The binder covers a patch of ribosomal protein S18-alanine N-acetyltransferase made of several β-strands and their neighbouring loops. An exposed tryptophan lies there among isoleucines and valines, with a pair of glutamates to one side. The structures and effects described here are all computed predictions, and none rests on a binding measurement.

The target sequence is MALNNVNLGYTREFTKRDLNQVMEIAESSFSEYYSNGLIMDLHKSWPQAFRVYVFGDRIIGFIVGSKVNSEEARVLLLAVDENYRGMGIGRLLLDEFLQLCLRENIISVRLEVRTDNDRAISFYKKLGFVITARMKAYYSDSSDAFTMWKVI

The starting binder, a 90-residue minibinder, is MIEVPKAETLESLDPNIKASLIRAPLKDGSKLPLAYEEKRDASGNTTAKFRVRNIKPDGTVERLADSDTGDSTVEVDEEEDTVRIRIRKK

Folding the sequences together gives this model.
């Protein structure tokens, strides 16, 4: 058997045409509600930090970031289609976001994750994030969050 | 050697990891943002990752120290009211 080094897909900036597919992934991935308007506003605030992973005509995953200040950024949303998890797509999206951060003189990144989301916590720990705080009743259902943080 | 007031703290919940995030204003109007992490493994060995910048009043950014270049070391000593930062070039 000859395995081609199949390029499963590629990344690019989000565009408006991706909105419906991004919304579908967000709805299946997060307990919080994100409106179309909110997603478009996040794109406008820092367009280069809103990236999608594309395979064929499909959006498979995406990342959205924001700046906390001129030296610190935040991962707001990172999600991958459940049928494509474990293939390194989330890591690829995060790594590209971190490289953008370095180019813009950002020195650290933080994020929030539900304290009961063991898979996400393990993912971020493997990528060098550390837990720095626990925030009580952070989510709309009153569940707690960890703040995680990384020197980039 | 830079000493700044301890205004905000960042703390790892893992006892083998020391984490610091500092944004130090300097007397000349510059800012000195610093991110620092130190991890201790099971053998007692430590590694450090850090980024230190100097943001001049005109907005110019100087890279003072990056752990991945290997040309410097950074020590961060946090006390009750102050943080002491030492950058050493190799």
């Amino acid at each position: 058997m000859a395995l081609n080094n199949v390029n499963l897909g590629y990344t690019r900036e989000f565009t408006k045409r991706d909105l419906n597919q991004v919304m579908e992934i967000a709805e299946s991935s997060f307990s919080e509600y994100y409106s179309n308007g909110l997603i478009m506003d996040l794109h406008k605030s820092w367009p280069q930090a809103f990236r999608v992973y594309v395979f064929g005509d499909r959006i498979i995953g995406f990342i959205v970031g924001s700046k906390v200040n001129s030296e610190e950024a935040r991962v707001l949303l990172l999600a991958v289609d459940e049928n494509y998890r474990g293939m390194g797509i989330g890591r690829l999206l995060l790594d590209e976001f971190l490289q953008l951060c370095l180019r813009e003189n950002i020195i650290s990144v933080r994020l929030e994750v539900r304290t009961d989301n063991d898979r996400a916590i393990s993912f971020y720990k493997k990528l060098g994030f550390v837990i720095t705080a626990r925030m009580k009743a952070y989510y709309s259902d009153s569940s707690d969050a960890f703040t995680m943080w990384k020197v980039i | 050697m830079i000493e700044v007031p301890k205004a905000e703290t960042l703390e790892s919940l893992d006892p083998n990891i020391k984490a610091s995030l500092i944004r130090a204003p300097l007397k000349d109007g510059s800012k000195l943002p610093l991110a620092y992490e130190e991890k201790r493994d099971a053998s007692g060995n430590t590694t450090a990752k850090f980024r230190v910048r100097n943001i001049k009043p005109d907005g110019t950014v100087e890279r003072l120290a990056d752990s991945d270049t290997g040309d410097s070391t950074v020590e961060v000593d946090e006390e009750e009211d102050t943080v002491r930062i030492r950058i050493r070039k190799k």

Binder strands 2, 3 and 4 supply most of the initial contacts. L21 and A35 rest on target W149, R51 and R53 lie against target I107, and R23 and K31 form salt bridges with target E71. From a nearby binder loop, L13 makes a backbone hydrogen bond with target I131. Each candidate carries mutations in the binder and is compared with the parent, the best design up to that point.

We begin with P33→A, whose predicted affinity for the target is higher than that of the starting design. Position 33, in strand 3, lies against target E71 as either proline or alanine, while binder R51 loses a contact with target L102. These contacts do not explain the gain, although alanine restores a backbone NH and generally suits a strand better than proline. This candidate becomes the parent.

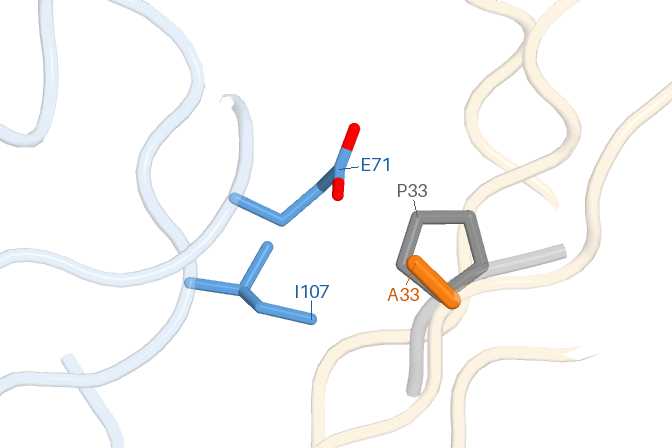
P33→A near target E71 and I107, with the old side chain gray, the new one orange and the target's residues blue. The close-ups each come from a single predicted structure, whose polar contacts are dashed; the text follows the consensus of the predictions, so the two can differ.

Under R63→W, predicted affinity goes down sharply. The arginine, in strand 5, hydrogen-bonds to target N105, whereas tryptophan finds no lasting contact. The salt bridge from binder R23 to target E71 also disappears. A rigid ring probably cannot stand in for a long, flexible hydrogen-bond donor here, and the parent keeps R63.

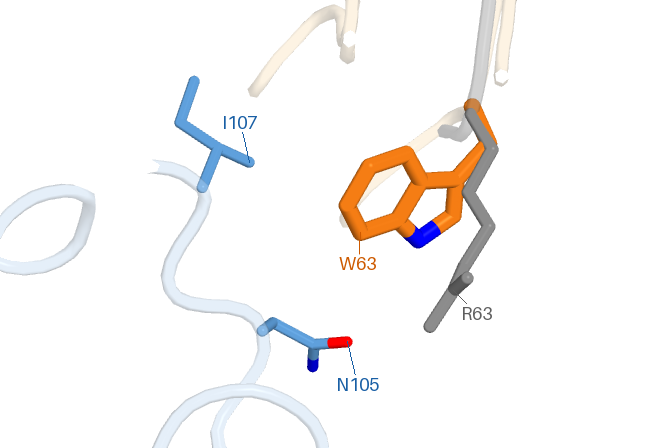
R63→W with target N105 and I107.

Once R53→A is made, the modelled interaction is undermined. In strand 4, arginine lies against target I107, which alanine scarcely reaches. Other contacts shift too: binder R23 trades its contact with target N69 for a salt bridge to E72, binder G59 and V61 meet target S70, and binder A33 leaves target E71. The new contacts apparently do not make up for uncovering I107, and the mutation is dropped.

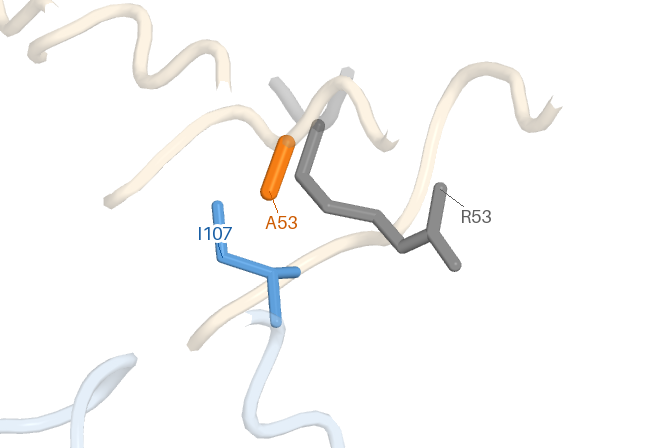
R53→A with target I107.

Following A35→S/R51→L/R53→E, predicted affinity decreases greatly. The variant has no reliable docked position, so we can reason only from the parent. There, A35 sits against target I107, W149 and V151, both arginines touch I107, and R51 hydrogen-bonds to the backbone of target I152. A hydroxyl in a nonpolar pocket, a lost donor and a reversed charge could each contribute. None is kept.

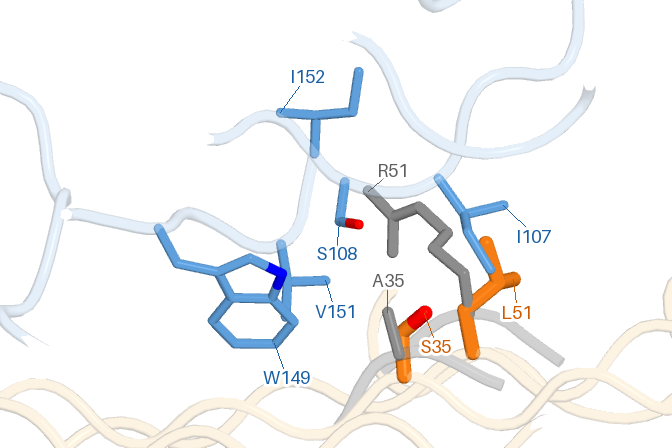
A35→S and R51→L laid onto the parent's pose, with target I107, S108, W149, V151 and I152.

With L21→M, predicted affinity holds. Methionine in strand 2 retains leucine's contact with target W149 and also reaches target I107. Either side chain seems to cover the tryptophan adequately, and the extra contact brings no clear benefit, so the parent is unchanged.

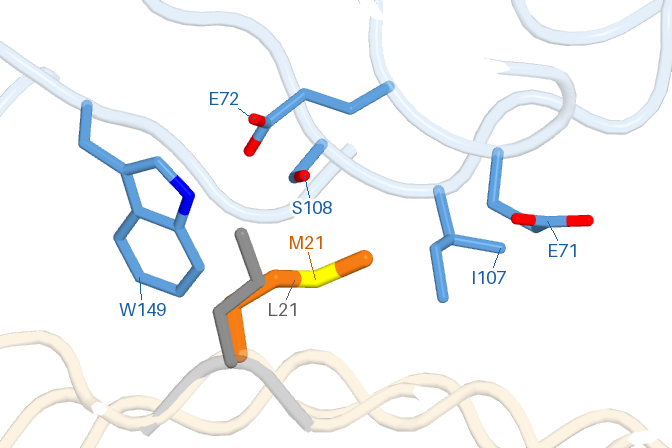
L21→M with target E71, E72, I107, S108 and W149.

The R53→H variant's computed affinity is about the same as the parent's. Histidine still lies against target I107 and also touches target N105. Set beside the alanine result, this suggests that position 53 needs enough bulk to cover I107 more than it needs a full positive charge. The parent retains arginine.

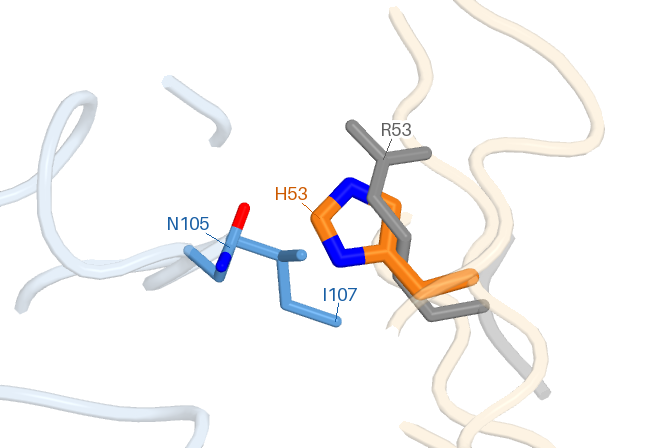
R53→H with target N105 and I107.

Under L13→W/L21→M/K49→M, predicted affinity falls steeply, and the binder cannot be placed with confidence. In the parent, L13 touches target I131 and A133, while K49 in strand 4 touches target V151 close to the like-charged K150. Since L21→M is tolerated alone, suspicion falls on the other two mutations or on the combination. Tryptophan might crowd the loop's backbone hydrogen bond, but that is untested. The set is discarded.

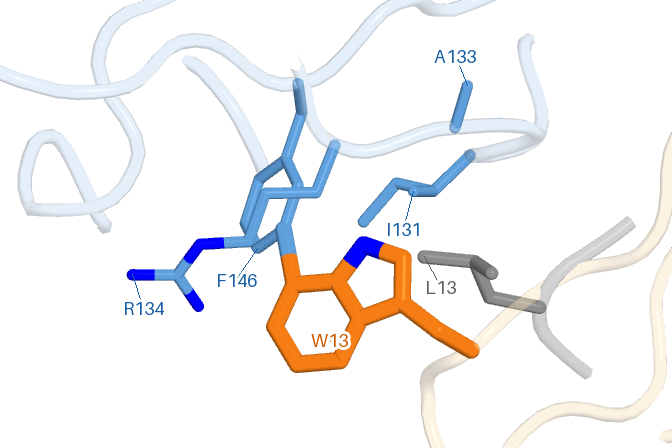
L13→W with target I131, A133, R134 and F146.

Once Y36→L is made, the modelled interaction is much as in the parent. Both side chains at this strand 3 position only graze target W149 and V151, which probably explains the tolerance. Elsewhere, binder K49 gains a hydrogen bond to the backbone of target V151, and binder R53 slips off target I107 with no net cost. Tyrosine stays.

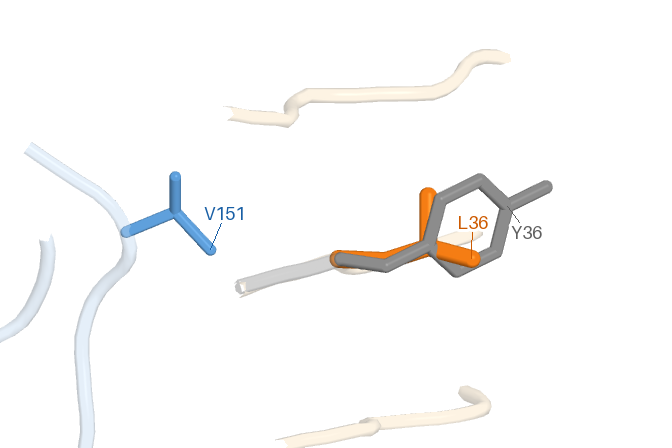
Y36→L with target V151.

Following L13→M, predicted affinity increases. Methionine preserves the backbone hydrogen bond to target I131 and the contacts with I131 and A133, and adds one with target T132. Its flexible, unbranched chain may settle more easily along this strand. The explanation is tentative, since leucine also reaches T132 in the starting design. M13 joins A33 in the new parent.

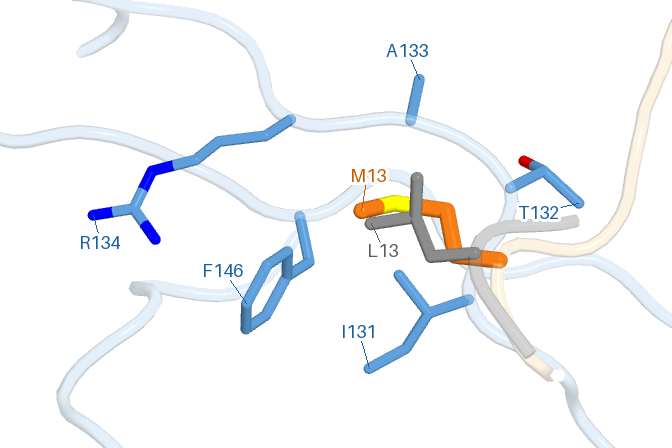
L13→M with target I131, T132, A133, R134 and F146.

With L34→M, expected affinity holds. Leucine and methionine alike only brush target I107 from strand 3. Exchanging one nonpolar side chain for another at such a marginal contact appears to matter little, and the parent keeps L34.

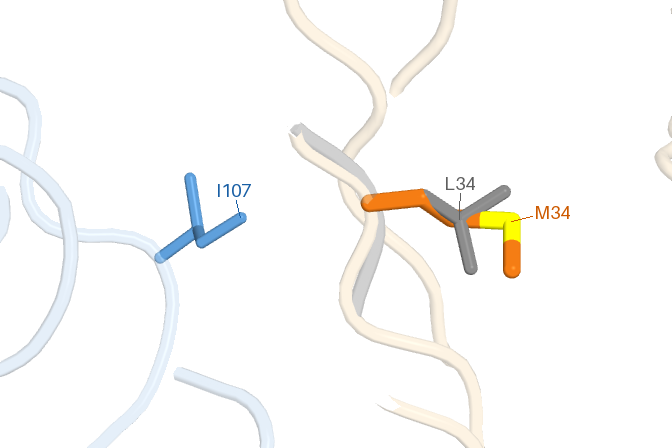
L34→M with target I107.

The L10→N/L34→F/A35→P variant's predicted affinity is far lower than the parent's, and no dependable binding geometry emerges. In the parent, loop residue L10 rests on target T132 and W149, a setting that asparagine may suit poorly. Proline could distort strand 3 just where A35 meets target I107, W149 and V151, and phenylalanine adds bulk next door. These effects cannot be separated, and all three mutations are dropped.

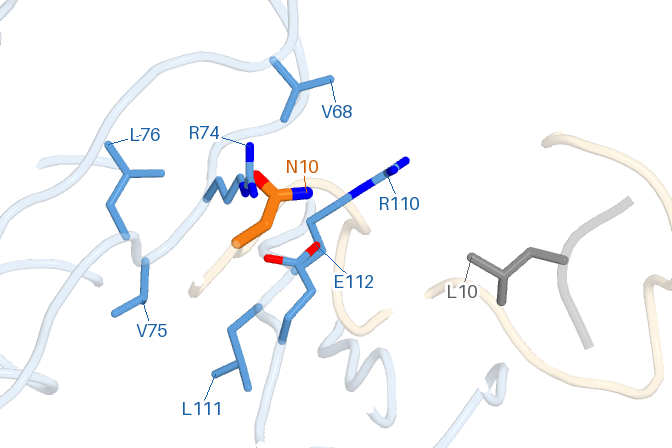
L10→N laid onto the parent's pose, with target V68, R74, V75, L76, R110, L111 and E112.

Under R23→M/F50→M/I55→K, computed affinity goes down a long way, again with no trustworthy placement of the binder. Methionine cannot reproduce R23's salt bridge to target E71, and lysine replaces the isoleucine lying against that same glutamate. F50 hardly meets target V151, so any effect there may act through the binder's own fold. The individual costs are unknown, and the parent stands.

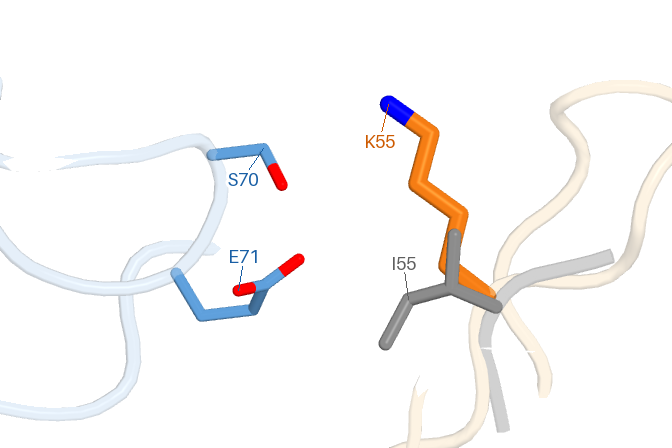
I55→K laid onto the parent's pose, with target S70 and E71.

Once L10→V/M13→E/E37→M is made, the predicted interaction is preserved at about the parent's level. Valine maintains the contacts with target T132 and W149. Glutamate at 13 loses methionine's packing but keeps the backbone hydrogen bond to target I131. At 37, in strand 3, methionine settles on target V130, which glutamate only skims. A gain there may offset a loss at 13, but the set is not adopted.

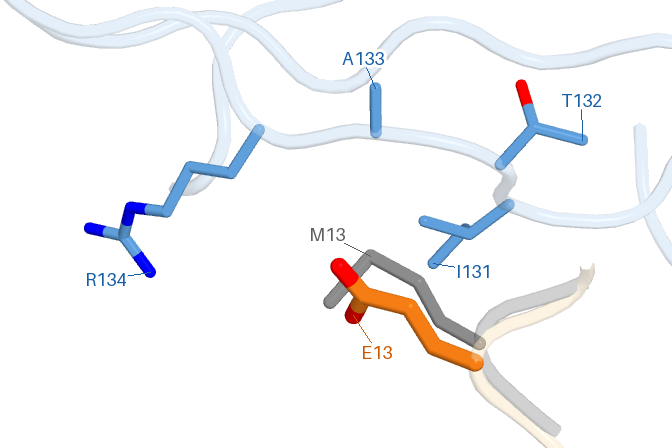
M13→E with target I131, T132, A133 and R134.

Following E11→K/L21→Q/E37→V, predicted affinity increases. Glutamine at 21 still lies on target W149 and adds hydrogen bonds to target E72 and S108, so its hydrocarbon stem and amide tip both find partners. Valine at 37 replaces a loosely engaged charge with a nonpolar contact on target V151. Loop position 11 stays at the fringe of target I131 and T132. The gain belongs to the group, and all three mutations pass into the new parent.

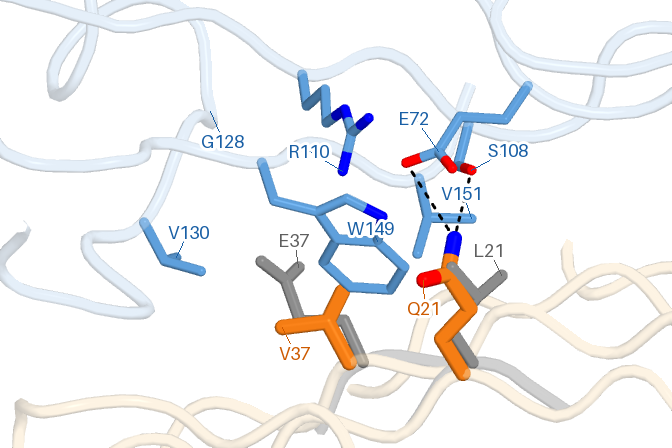
L21→Q and E37→V with target E72, S108, R110, G128, V130, W149 and V151.

As a result of R23→K/R51→A/I55→L, modelled affinity decreases greatly. Lysine at 23 forms its salt bridge with target E72 instead of E71, leucine at 55 largely withdraws from E71, and binder K31 loses its bridge to E71 too. Alanine at 51 still touches target I107 but gives up both the packing and the hydrogen bond with target I152. Binder K49 moves away from target K150, yet any relief from repulsion seems outweighed by these losses. The candidate is set aside.

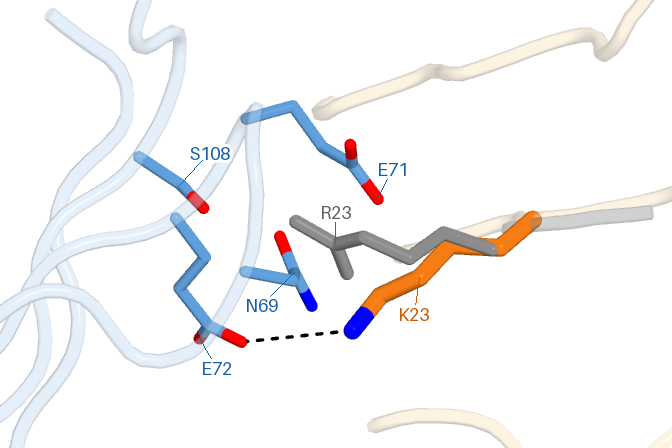
R23→K with target N69, E71, E72 and S108.

The T9→P/M13→E/Y36→M variant's predicted affinity is lower than the parent's. Position 9 has no stable target contact before or after, and position 36 remains marginal. Glutamate at 13 touches target I131 but loses T132, A133 and, this time, the backbone hydrogen bond, while binder K11 gains a backbone bond to target T132. Because M13→E is tolerated in another combination, the cause may be a shifted loop, perhaps influenced by the proline. The parent is retained.

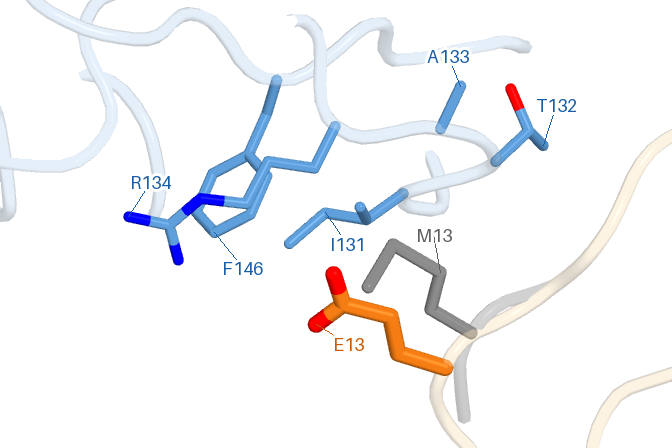
M13→E with target I131, T132, A133, R134 and F146.

Under M13→L/Q21→L/V37→Q, predicted affinity holds steady. Leucine at 13 makes the same contacts as methionine. Leucine at 21 stays on target W149 but forfeits the hydrogen bonds to E72 and S108. Glutamine at 37 touches target V151 and hydrogen-bonds to the backbones of G128 and V151, and binder R51 regains target L102. Polar contacts gained at 37 may balance those lost at 21, and the parent remains.

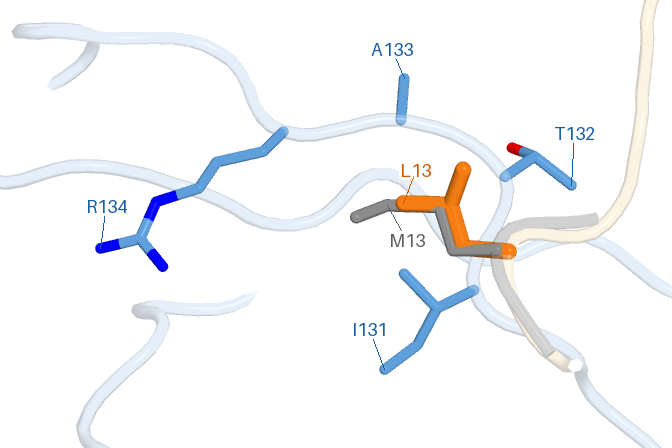
M13→L with target I131, T132, A133 and R134.

The best design overall therefore carries E11→K/L13→M/L21→Q/P33→A/E37→V. Its interface is modelled with confidence, and its predicted affinity is far higher than that of the starting binder.

Its sequence is MIEVPKAETLKSMDPNIKASQIRAPLKDGSKLALAYVEKRDASGNTTAKFRVRNIKPDGTVERLADSDTGDSTVEVDEEEDTVRIRIRKK

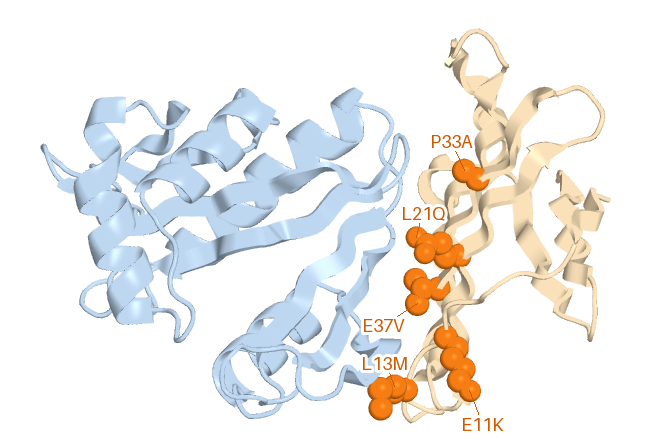
The final complex, with the target pale blue, the binder pale orange and the side chains that differ from the start as orange spheres.

The predictions favor a binder that covers target I107, W149 and V151 with nonpolar groups, using a small alanine at 35, leucine or valine at 10, and a side chain as substantial as arginine or histidine at 53. Position 21 should lie on W149, as leucine, methionine and glutamine all do. The preferred pairing is Q21 with V37, though L21 with Q37 fares similarly in combination. In the binder loop, the predictions favor methionine at 13, with leucine workable, and an intact backbone hydrogen bond to target I131.

Around this centre, they favor R23 and K31 paired with target E71, A33 and I55 resting against it, R51 reaching the backbone of target I152, and arginine at 63, which can reach target N105. Positions 34 and 36 accept the nonpolar replacements tried singly. The clearest things to avoid are tryptophan at 63, alanine at 53 and proline at 33. Replacing A35, R23 or R51, or putting tryptophan at 13, also looks risky, although that evidence comes only from combined mutations.